Mutating a nanobody against the acyl carrier protein AcpXL

The target, AcpXL from Alphaproteobacteria, has this sequence: MENIEEKVLELVRKQTGIDPKQITPNRKFEDLNLDSVAIVELVFSLEETFDISIPFEGLDESEIKKHFYNVSSLADHIKDLLQKNA

The starting binder, a nanobody (VHH), has this sequence: QVQLAETGGGLVQPGGARTLSCAASESIFDFYAMGWYRQAPGKPRELVAEINRLGRTKYGDSLKGRFTISRDNAANTVNLQMNNLAPEDTALYYCNAITLKNLIPKHYWGQGTQVTVSS

Modelled complex:
Amino acid sequence: MENIEEKVLELVRKQTGIDPKQITPNRKFEDLNLDSVAIVELVFSLEETFDISIPFEGLDESEIKKHFYNVSSLADHIKDLLQKNA
Amino acid sequence: QVQLAETGGGLVQPGGARTLSCAASESIFDFYAMGWYRQAPGKPRELVAEINRLGRTKYGDSLKGRFTISRDNAANTVNLQMNNLAPEDTALYYCNAITLKNLIPKHYWGQGTQVTVSS
């Protein structure tokens, strides 16, 4: 359970090509200027690593942005998805 | 800009099989997911099958086992194998591609190809 945040942090650092020192659990993703290709690659890496499907269809844009706010919020979202067998 | 072209529709006998193919103007790996939807007269459009870049699939309720979605990387197509077709499968079948622009899904649609199952 606690390992989820560390794995998410590792994947964000790996997939974005941004200096890993700039990526911490509380650093906002919007401040990192991620391009759309990097975001899609990150989504697939998360889905593959955790064996989950991250939902996007039918969700409010604000809800999606809350989940993708920083590493910490994304890890919380993944934890919830794993519990709901999403 | 994104263009999707369906082929393979037509008239088929009950119990028959048919393969639909969707060619994309861009690499199929540039999309978050691709798939097939269908719409019969007087009914809402419904998911038939979806496949993402990781190869994970989803099927509409009751279609599992009869319908199989796959990718053909060499042809740059996404294909739908339909088996044991029945009159209730008669519909306009649409290819669909999904991008994630700023985490917001955007759907692109083909013109559709008609599959008609008649005795």

The site combines a hydrophobic patch, including target Ile39, Val40, Phe44, Phe56 and Phe68, with acidic residues such as Glu41, Glu47, Glu48, Asp51 and Glu57. The nanobody meets it with Tyr32 in CDR1, residues 52 to 56 in CDR2 and residues 100 to 107 in CDR3. Numbering runs sequentially along each chain and follows no antibody scheme.

All structures and outcomes here come from computer prediction, and none has been measured in an assay. Each mutant is built on the best design so far, called the reference, and compared with it. Mutations are always in the binder.

We begin with leucine 54 to arginine in CDR2, where the leucine rests against target Phe44 and Glu48. The mutation is worth a look, because it is predicted to improve binding. Arg54 still lies on the target's Phe44, adds salt bridges to Glu41 and Glu48, and hydrogen bonds to Ser45 and the Glu41 backbone. Its long stem probably preserves the packing while its positive tip suits the acidic surroundings. This mutant becomes the reference.

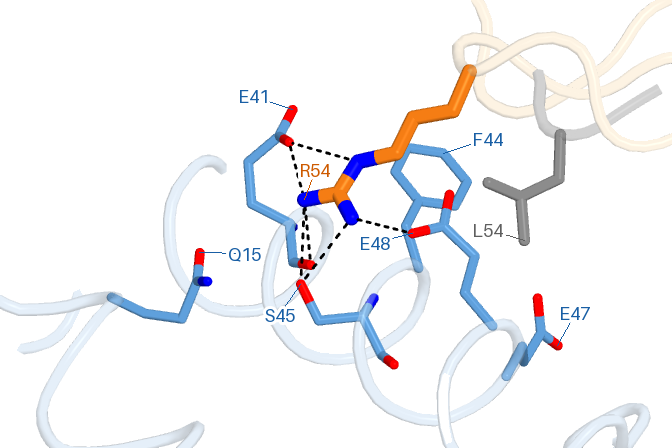
Leucine 54 to arginine, with the old side chain in gray, the new one in orange and target residues, including Glu41, Phe44, Ser45 and Glu48, in blue. Here and below, any dashes link polar atoms that lie close in one sampled model; the text follows the consensus of the predictions, so the two can differ.

The next mutant pairs tyrosine 32 to asparagine with arginine 56 to glutamate. Tyr32 packs against target Val43 and Phe44 and hydrogen bonds to Glu47, while Arg56 engages target Asp51 and the Ile52 backbone. The model leaves this binder far less able to bind, with no dependable placement on the target. Losing a ring and putting a negative charge beside an aspartate could each be responsible. Both mutations are dropped.

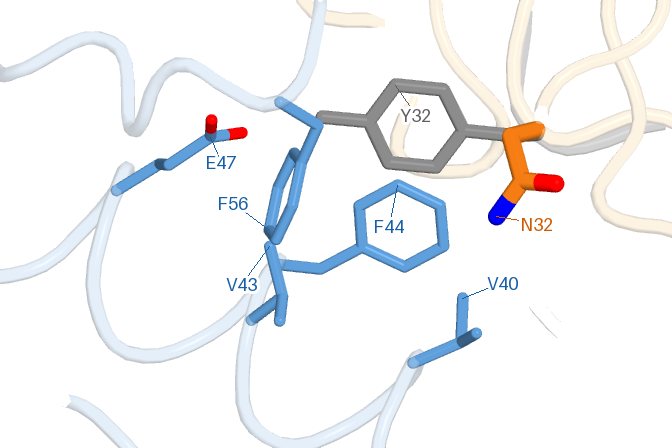
Tyrosine 32 to asparagine, near target Val43, Phe44 and Glu47.

Lysine 101 to glutamate reverses the charge of a CDR3 residue that has no lasting contact with the target. Given this mutation, predicted binding stays about level. Glu101 finds no steady partner either, which probably explains why its charge matters so little. The reference keeps its lysine.

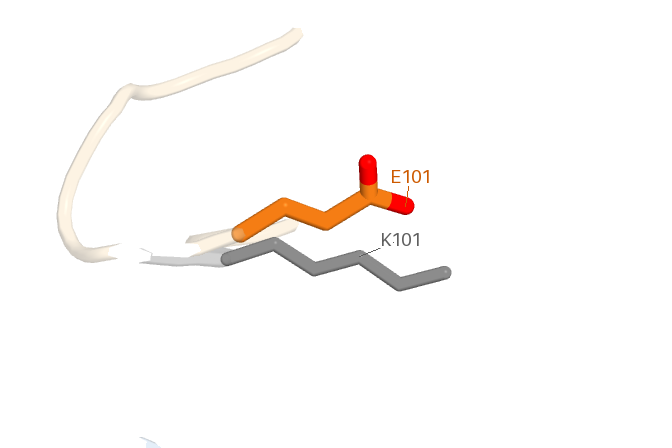
Lysine 101 to glutamate, with no target residue close enough to be drawn.

Aspartate 30 to glycine, in CDR1, also alters a residue without a steady target contact. For this mutant, computed binding deteriorates. Gly30 likewise stays clear of the target, so the contacts offer no explanation, though glycine might make the loop too flexible. Asp30 is retained.

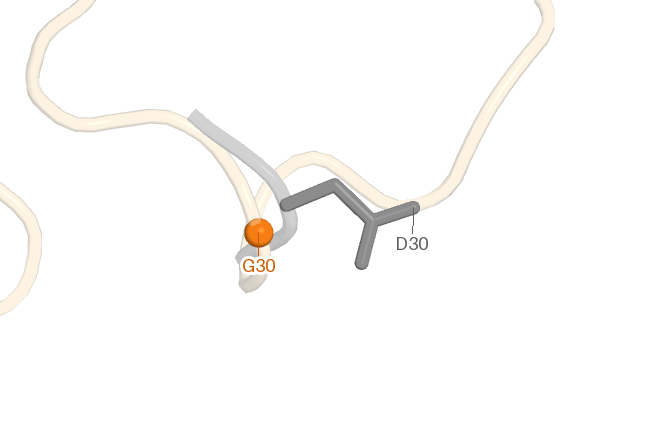
Aspartate 30 to glycine, with no target residue within drawing range.

Tyrosine 32 to phenylalanine now comes with arginine 54 to leucine. The tyrosine touches target Val43, Phe44 and Glu47, and the arginine reaches Glu41, Phe44, Ser45 and Glu48. Taken together, the mutations are expected to make the binder hold much less tightly than the reference, and no reliable complex emerges. Leu54 undoes the earlier gain, but the starting design did dock with leucine there, so the missing tyrosine hydroxyl probably matters too. Neither mutation is kept.

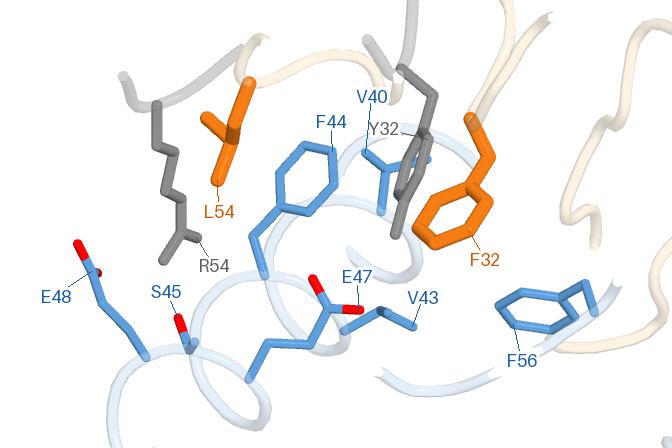
Tyrosine 32 to phenylalanine and arginine 54 to leucine, among target Val43, Phe44, Glu47 and Glu48.

In CDR3, leucine 103 to asparagine is combined with proline 105 to glutamine. Leu103 nestles among target Ile39, Phe56, Ile64 and Phe68, and Pro105 lies against Phe56 and Glu57. With these mutations, predicted affinity decreases sharply, and the binding mode becomes uncertain. Polar amides are probably poor partners for this oily surface, and removing proline may loosen the loop, but the effects cannot be separated. The reference stands.

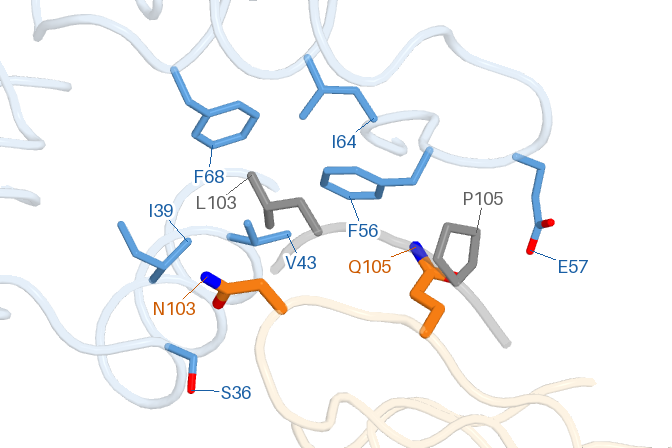
Leucine 103 to asparagine and proline 105 to glutamine, near target Ile39, Phe56, Glu57 and Phe68.

Leucine 103 to threonine changes the same hydrophobic contact on its own. It merits attention because it greatly impairs modelled binding. Thr103 touches target Ile39 and Phe68 but no longer Phe56 or Ile64, and the whole binder shifts. CDR1 picks up contacts with target Ser36, Val37 and Val40, while binder Arg56 loses its bonds and Pro105 leaves target Glu57. Threonine is probably too short and polar to anchor the loop, and it is discarded.

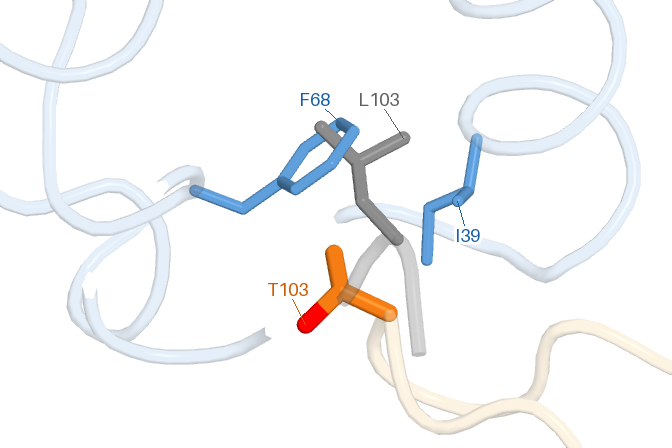
Leucine 103 to threonine, beside target Ile39 and Phe68.

Arginine 53 to tyrosine is next, together with leucine 100 to tryptophan. Arg53 forms a salt bridge with target Glu41 and leans on Phe44, and Leu100 touches target Phe56. This mutant is predicted to be far less able to bind, and the model cannot position it with confidence. The lost charge pair, crowding by tryptophan, or both may be at fault. Neither mutation goes forward.

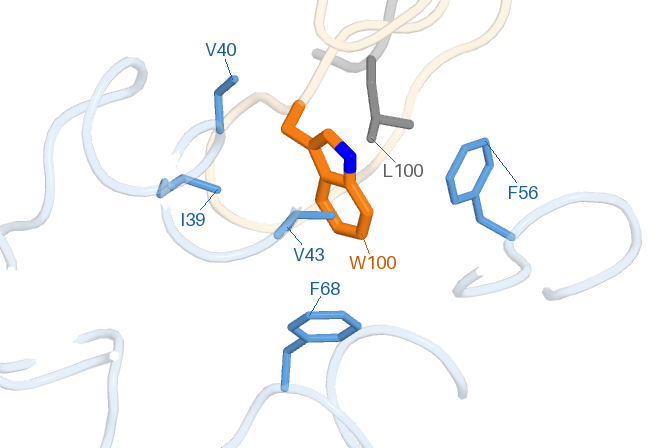
Leucine 100 to tryptophan, near target Ile39, Val40, Val43 and Phe56.

Leucine 103 to proline again replaces the side chain lying among target Ile39, Phe56, Ile64 and Phe68. Computed binding drops steeply, leaving no trustworthy structure of the complex. Proline is nonpolar, but it has little reach and constrains the backbone, so it probably cannot fill the space. Leu103 stays.

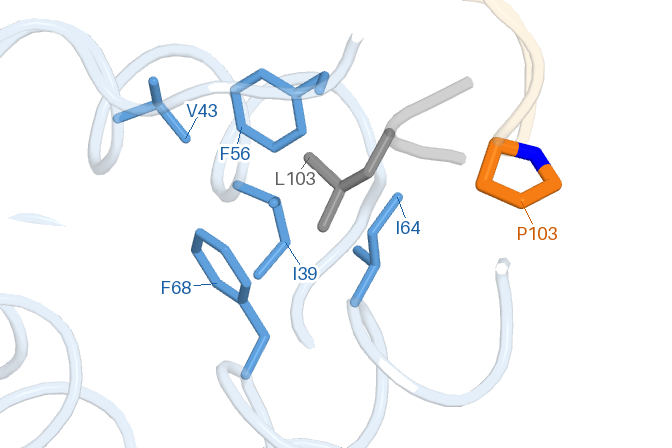
Leucine 103 to proline, near target Ile39, Phe56, Ile64 and Phe68.

Arginine 53 to isoleucine and arginine 54 to valine replace neighbors that both pair with target Glu41 and pack against Phe44, with Arg54 also reaching Ser45 and Glu48. For this mutant, predicted binding deteriorates severely, and no convincing arrangement is found. Branched hydrophobic side chains cannot make salt bridges, so CDR2 plausibly loses its hold on the acidic surface, although each mutation's share is unknown. Both arginines remain.

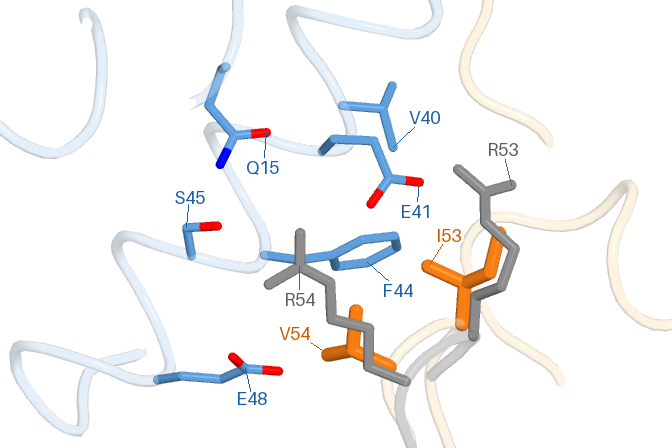
Arginine 53 to isoleucine and arginine 54 to valine, near target Glu41, Phe44, Ser45 and Glu48.

Leucine 103 to tyrosine puts an aromatic ring where the leucine meets target Ile39, Phe56, Ile64 and Phe68. Taken alone, this mutation may well give tighter predicted binding than the reference. Tyr103 keeps target Ile39 and Phe68 and reaches Phe29, giving up Phe56 and Ile64. Elsewhere, binder Asp30, Tyr32 and Leu100 gain contacts with target Val37, Phe56 and Ile39, respectively. Improved packing apparently outweighs the loss of bonds from Tyr32 to target Glu47 and from Arg54 to target Glu41. This is the new reference.

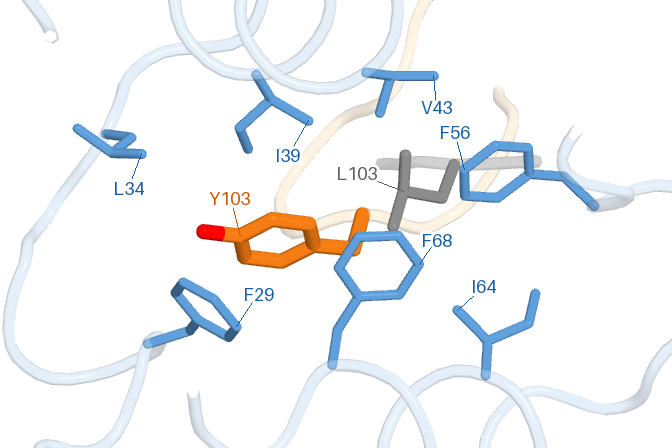
Leucine 103 to tyrosine, among target Phe29, Ile39, Phe56, Ile64 and Phe68.

Arginine 54 to glycine is then paired with leucine 100 to tyrosine. Arg54 now lies along target Phe44, Glu47 and Glu48 and bonds to Asp51 and the Ile52 backbone, while Leu100 sits among target Ile39, Val40, Val43 and Phe56. With this pair, affinity is expected to decrease greatly, and the model settles on no clear complex. Glycine removes the side chain at one site and tyrosine may overfill the other, so either could be the cause. Both are set aside.

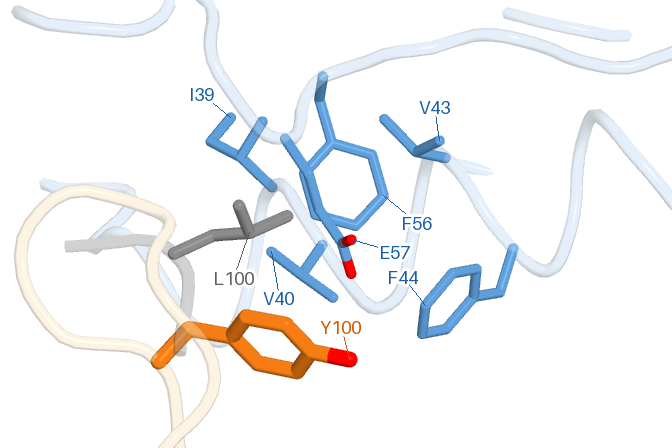
Leucine 100 to tyrosine, near target Ile39, Val40, Val43 and Phe56.

Tyrosine 32 to histidine alters a residue that now packs against target Val43 and Phe56 and hydrogen bonds to the Ile54 backbone. The mutation is instructive, because it badly impairs predicted binding, leaving the binder's placement in doubt. The smaller, more polar ring probably cannot supply both the packing and the reach of tyrosine's hydroxyl. Tyr32 is kept.

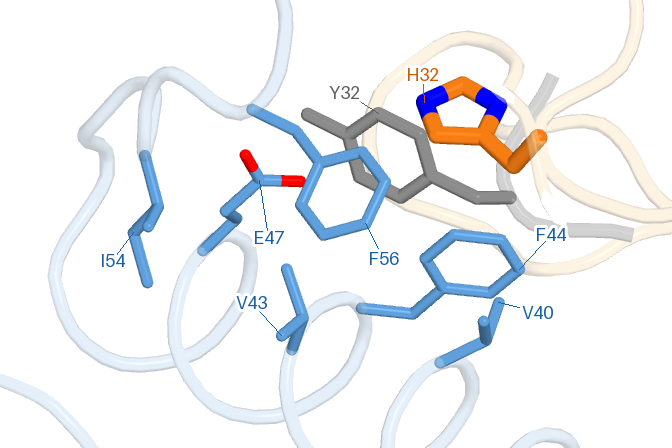
Tyrosine 32 to histidine, near target Val43, Glu47, Ile54 and Phe56.

Asparagine 102 to aspartate comes with tyrosine 103 to leucine. Asn102 only grazes target Ile39, while Tyr103 contacts Phe29, Ile39 and Phe68. The mutant is predicted to be less able to bind. Asp102 merely brushes target Ser36, Leu103 resumes its old contacts, and the packing gains and bond losses that accompanied tyrosine are reversed. The earlier comparison at 103 suggests that losing tyrosine contributes, while the aspartate's effect is unknown. The reference is unchanged.

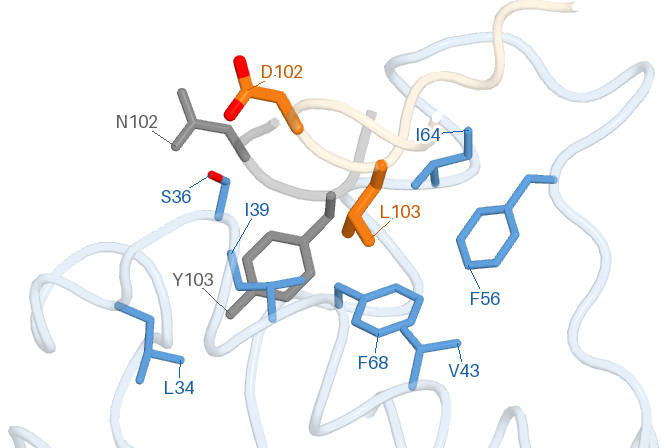
Asparagine 102 to aspartate and tyrosine 103 to leucine, near target Ser36, Ile39, Ile64 and Phe68.

Lysine 101 to glutamate returns, this time with isoleucine 104 to leucine. Lys101 still lacks a steady partner, and Ile104 packs against target Glu61 and Ile64. Given both mutations, predicted binding rises. Glu101 only skims target Ser36, whereas Leu104 keeps the old contacts and adds target Lys65, which also hydrogen bonds to the backbone of binder Asn102. Since Glu101 was neutral in an earlier background, leucine's shape is the likelier cause, but it is not tested alone. Both mutations enter the reference.

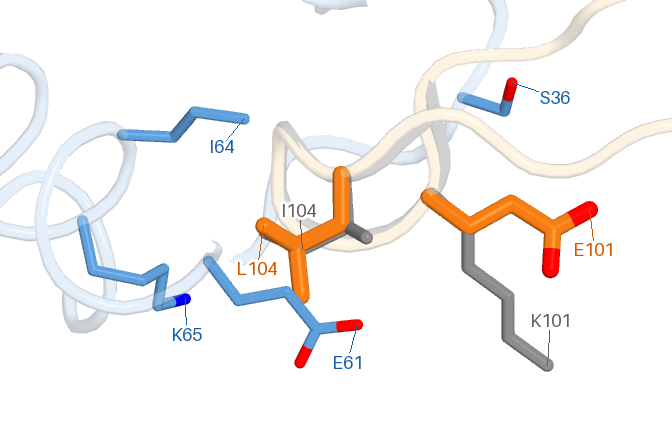
Lysine 101 to glutamate and isoleucine 104 to leucine, near target Ser36, Glu61, Ile64 and Lys65.

Tyrosine 103 to valine replaces the ring that touches target Phe29, Ile39 and Phe68. For this mutant, modelled binding deteriorates. Val103 contacts target Ile39, Ile64, Lys65 and Phe68 but misses Phe29. Binder Tyr32 also loses target Val43, although Arg54 gains a salt bridge to target Glu47. A small hydrophobic side chain seems to fill this space less well than the ring, so Tyr103 stays.

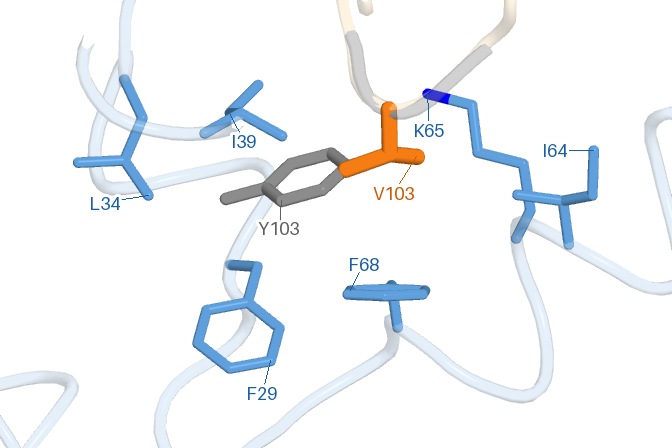
Tyrosine 103 to valine, among target Phe29, Ile39, Ile64, Lys65 and Phe68.

Arginine 54 to leucine is now tried by itself, with the arginine lying on target Phe44 and Glu47 and bonding to Asp51 and the Ile52 backbone. This mutant is expected to bind about as tightly as the reference. Leu54 packs against target Phe44 and Glu48, and binder Arg56 gains a salt bridge to target Glu47, which may compensate. The early advantage of Arg54 thus seems to depend on the rest of the interface. The reference keeps the arginine.

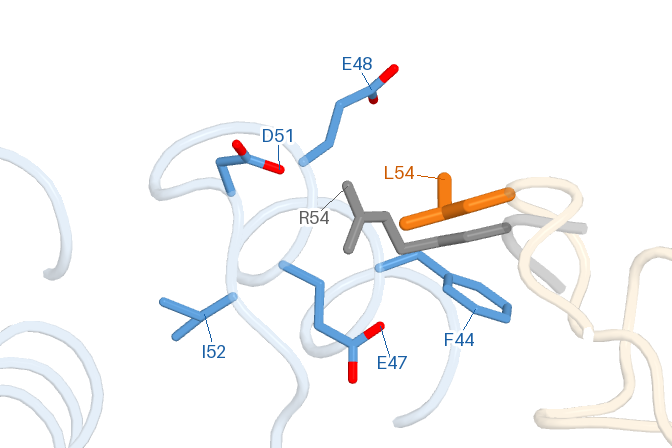
Arginine 54 to leucine, near target Phe44, Glu47, Glu48, Asp51 and Ile52.

The best design overall carries leucine 54 to arginine, lysine 101 to glutamate, leucine 103 to tyrosine and isoleucine 104 to leucine. It is predicted to bind far better than the starting nanobody, with a confidently modelled interface.

Its sequence is: QVQLAETGGGLVQPGGARTLSCAASESIFDFYAMGWYRQAPGKPRELVAEINRRGRTKYGDSLKGRFTISRDNAANTVNLQMNNLAPEDTALYYCNAITLENYLPKHYWGQGTQVTVSS

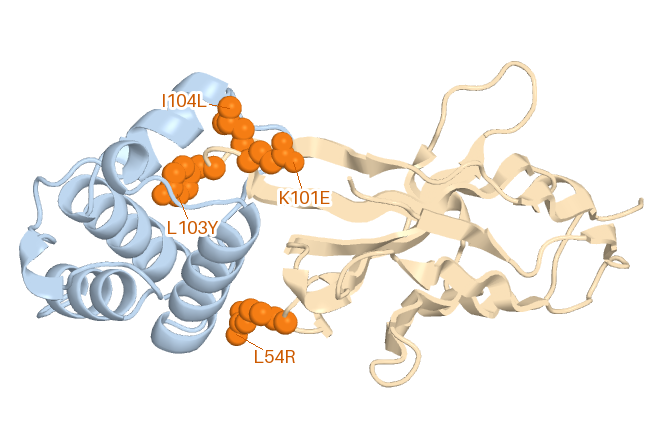
The final complex, with the target in pale blue, the binder in pale orange and the side chains that differ from the start as orange spheres.

For this target, the predictions favor a binder that fills the hydrophobic patch from CDR3. Position 103 does best with tyrosine, reaching target Phe29, Ile39 and Phe68, and less well with leucine. Valine, and especially threonine or proline, should be avoided there. Leucine at 104 fits against target Glu61, Ile64 and Lys65, while Leu100 and Pro105 cover target Phe56. Bulky rings at 100 and glutamine at 105 are suspect, though they appear only in double mutants.

In CDR1, the predictions favor tyrosine at 32, which combines packing on target Val43 and Phe56 with hydrogen bonds to Glu47 and the Ile54 backbone, and they disfavor glycine at 30. In CDR2, they favor arginines at 53 and 56 facing target Glu41 and Asp51, again on the evidence of double mutants, so removing or reversing those charges looks risky. Position 54 suits a side chain that can lie on target Phe44, with arginine ahead at first and leucine comparable in the final setting. Position 101 accepts either charge.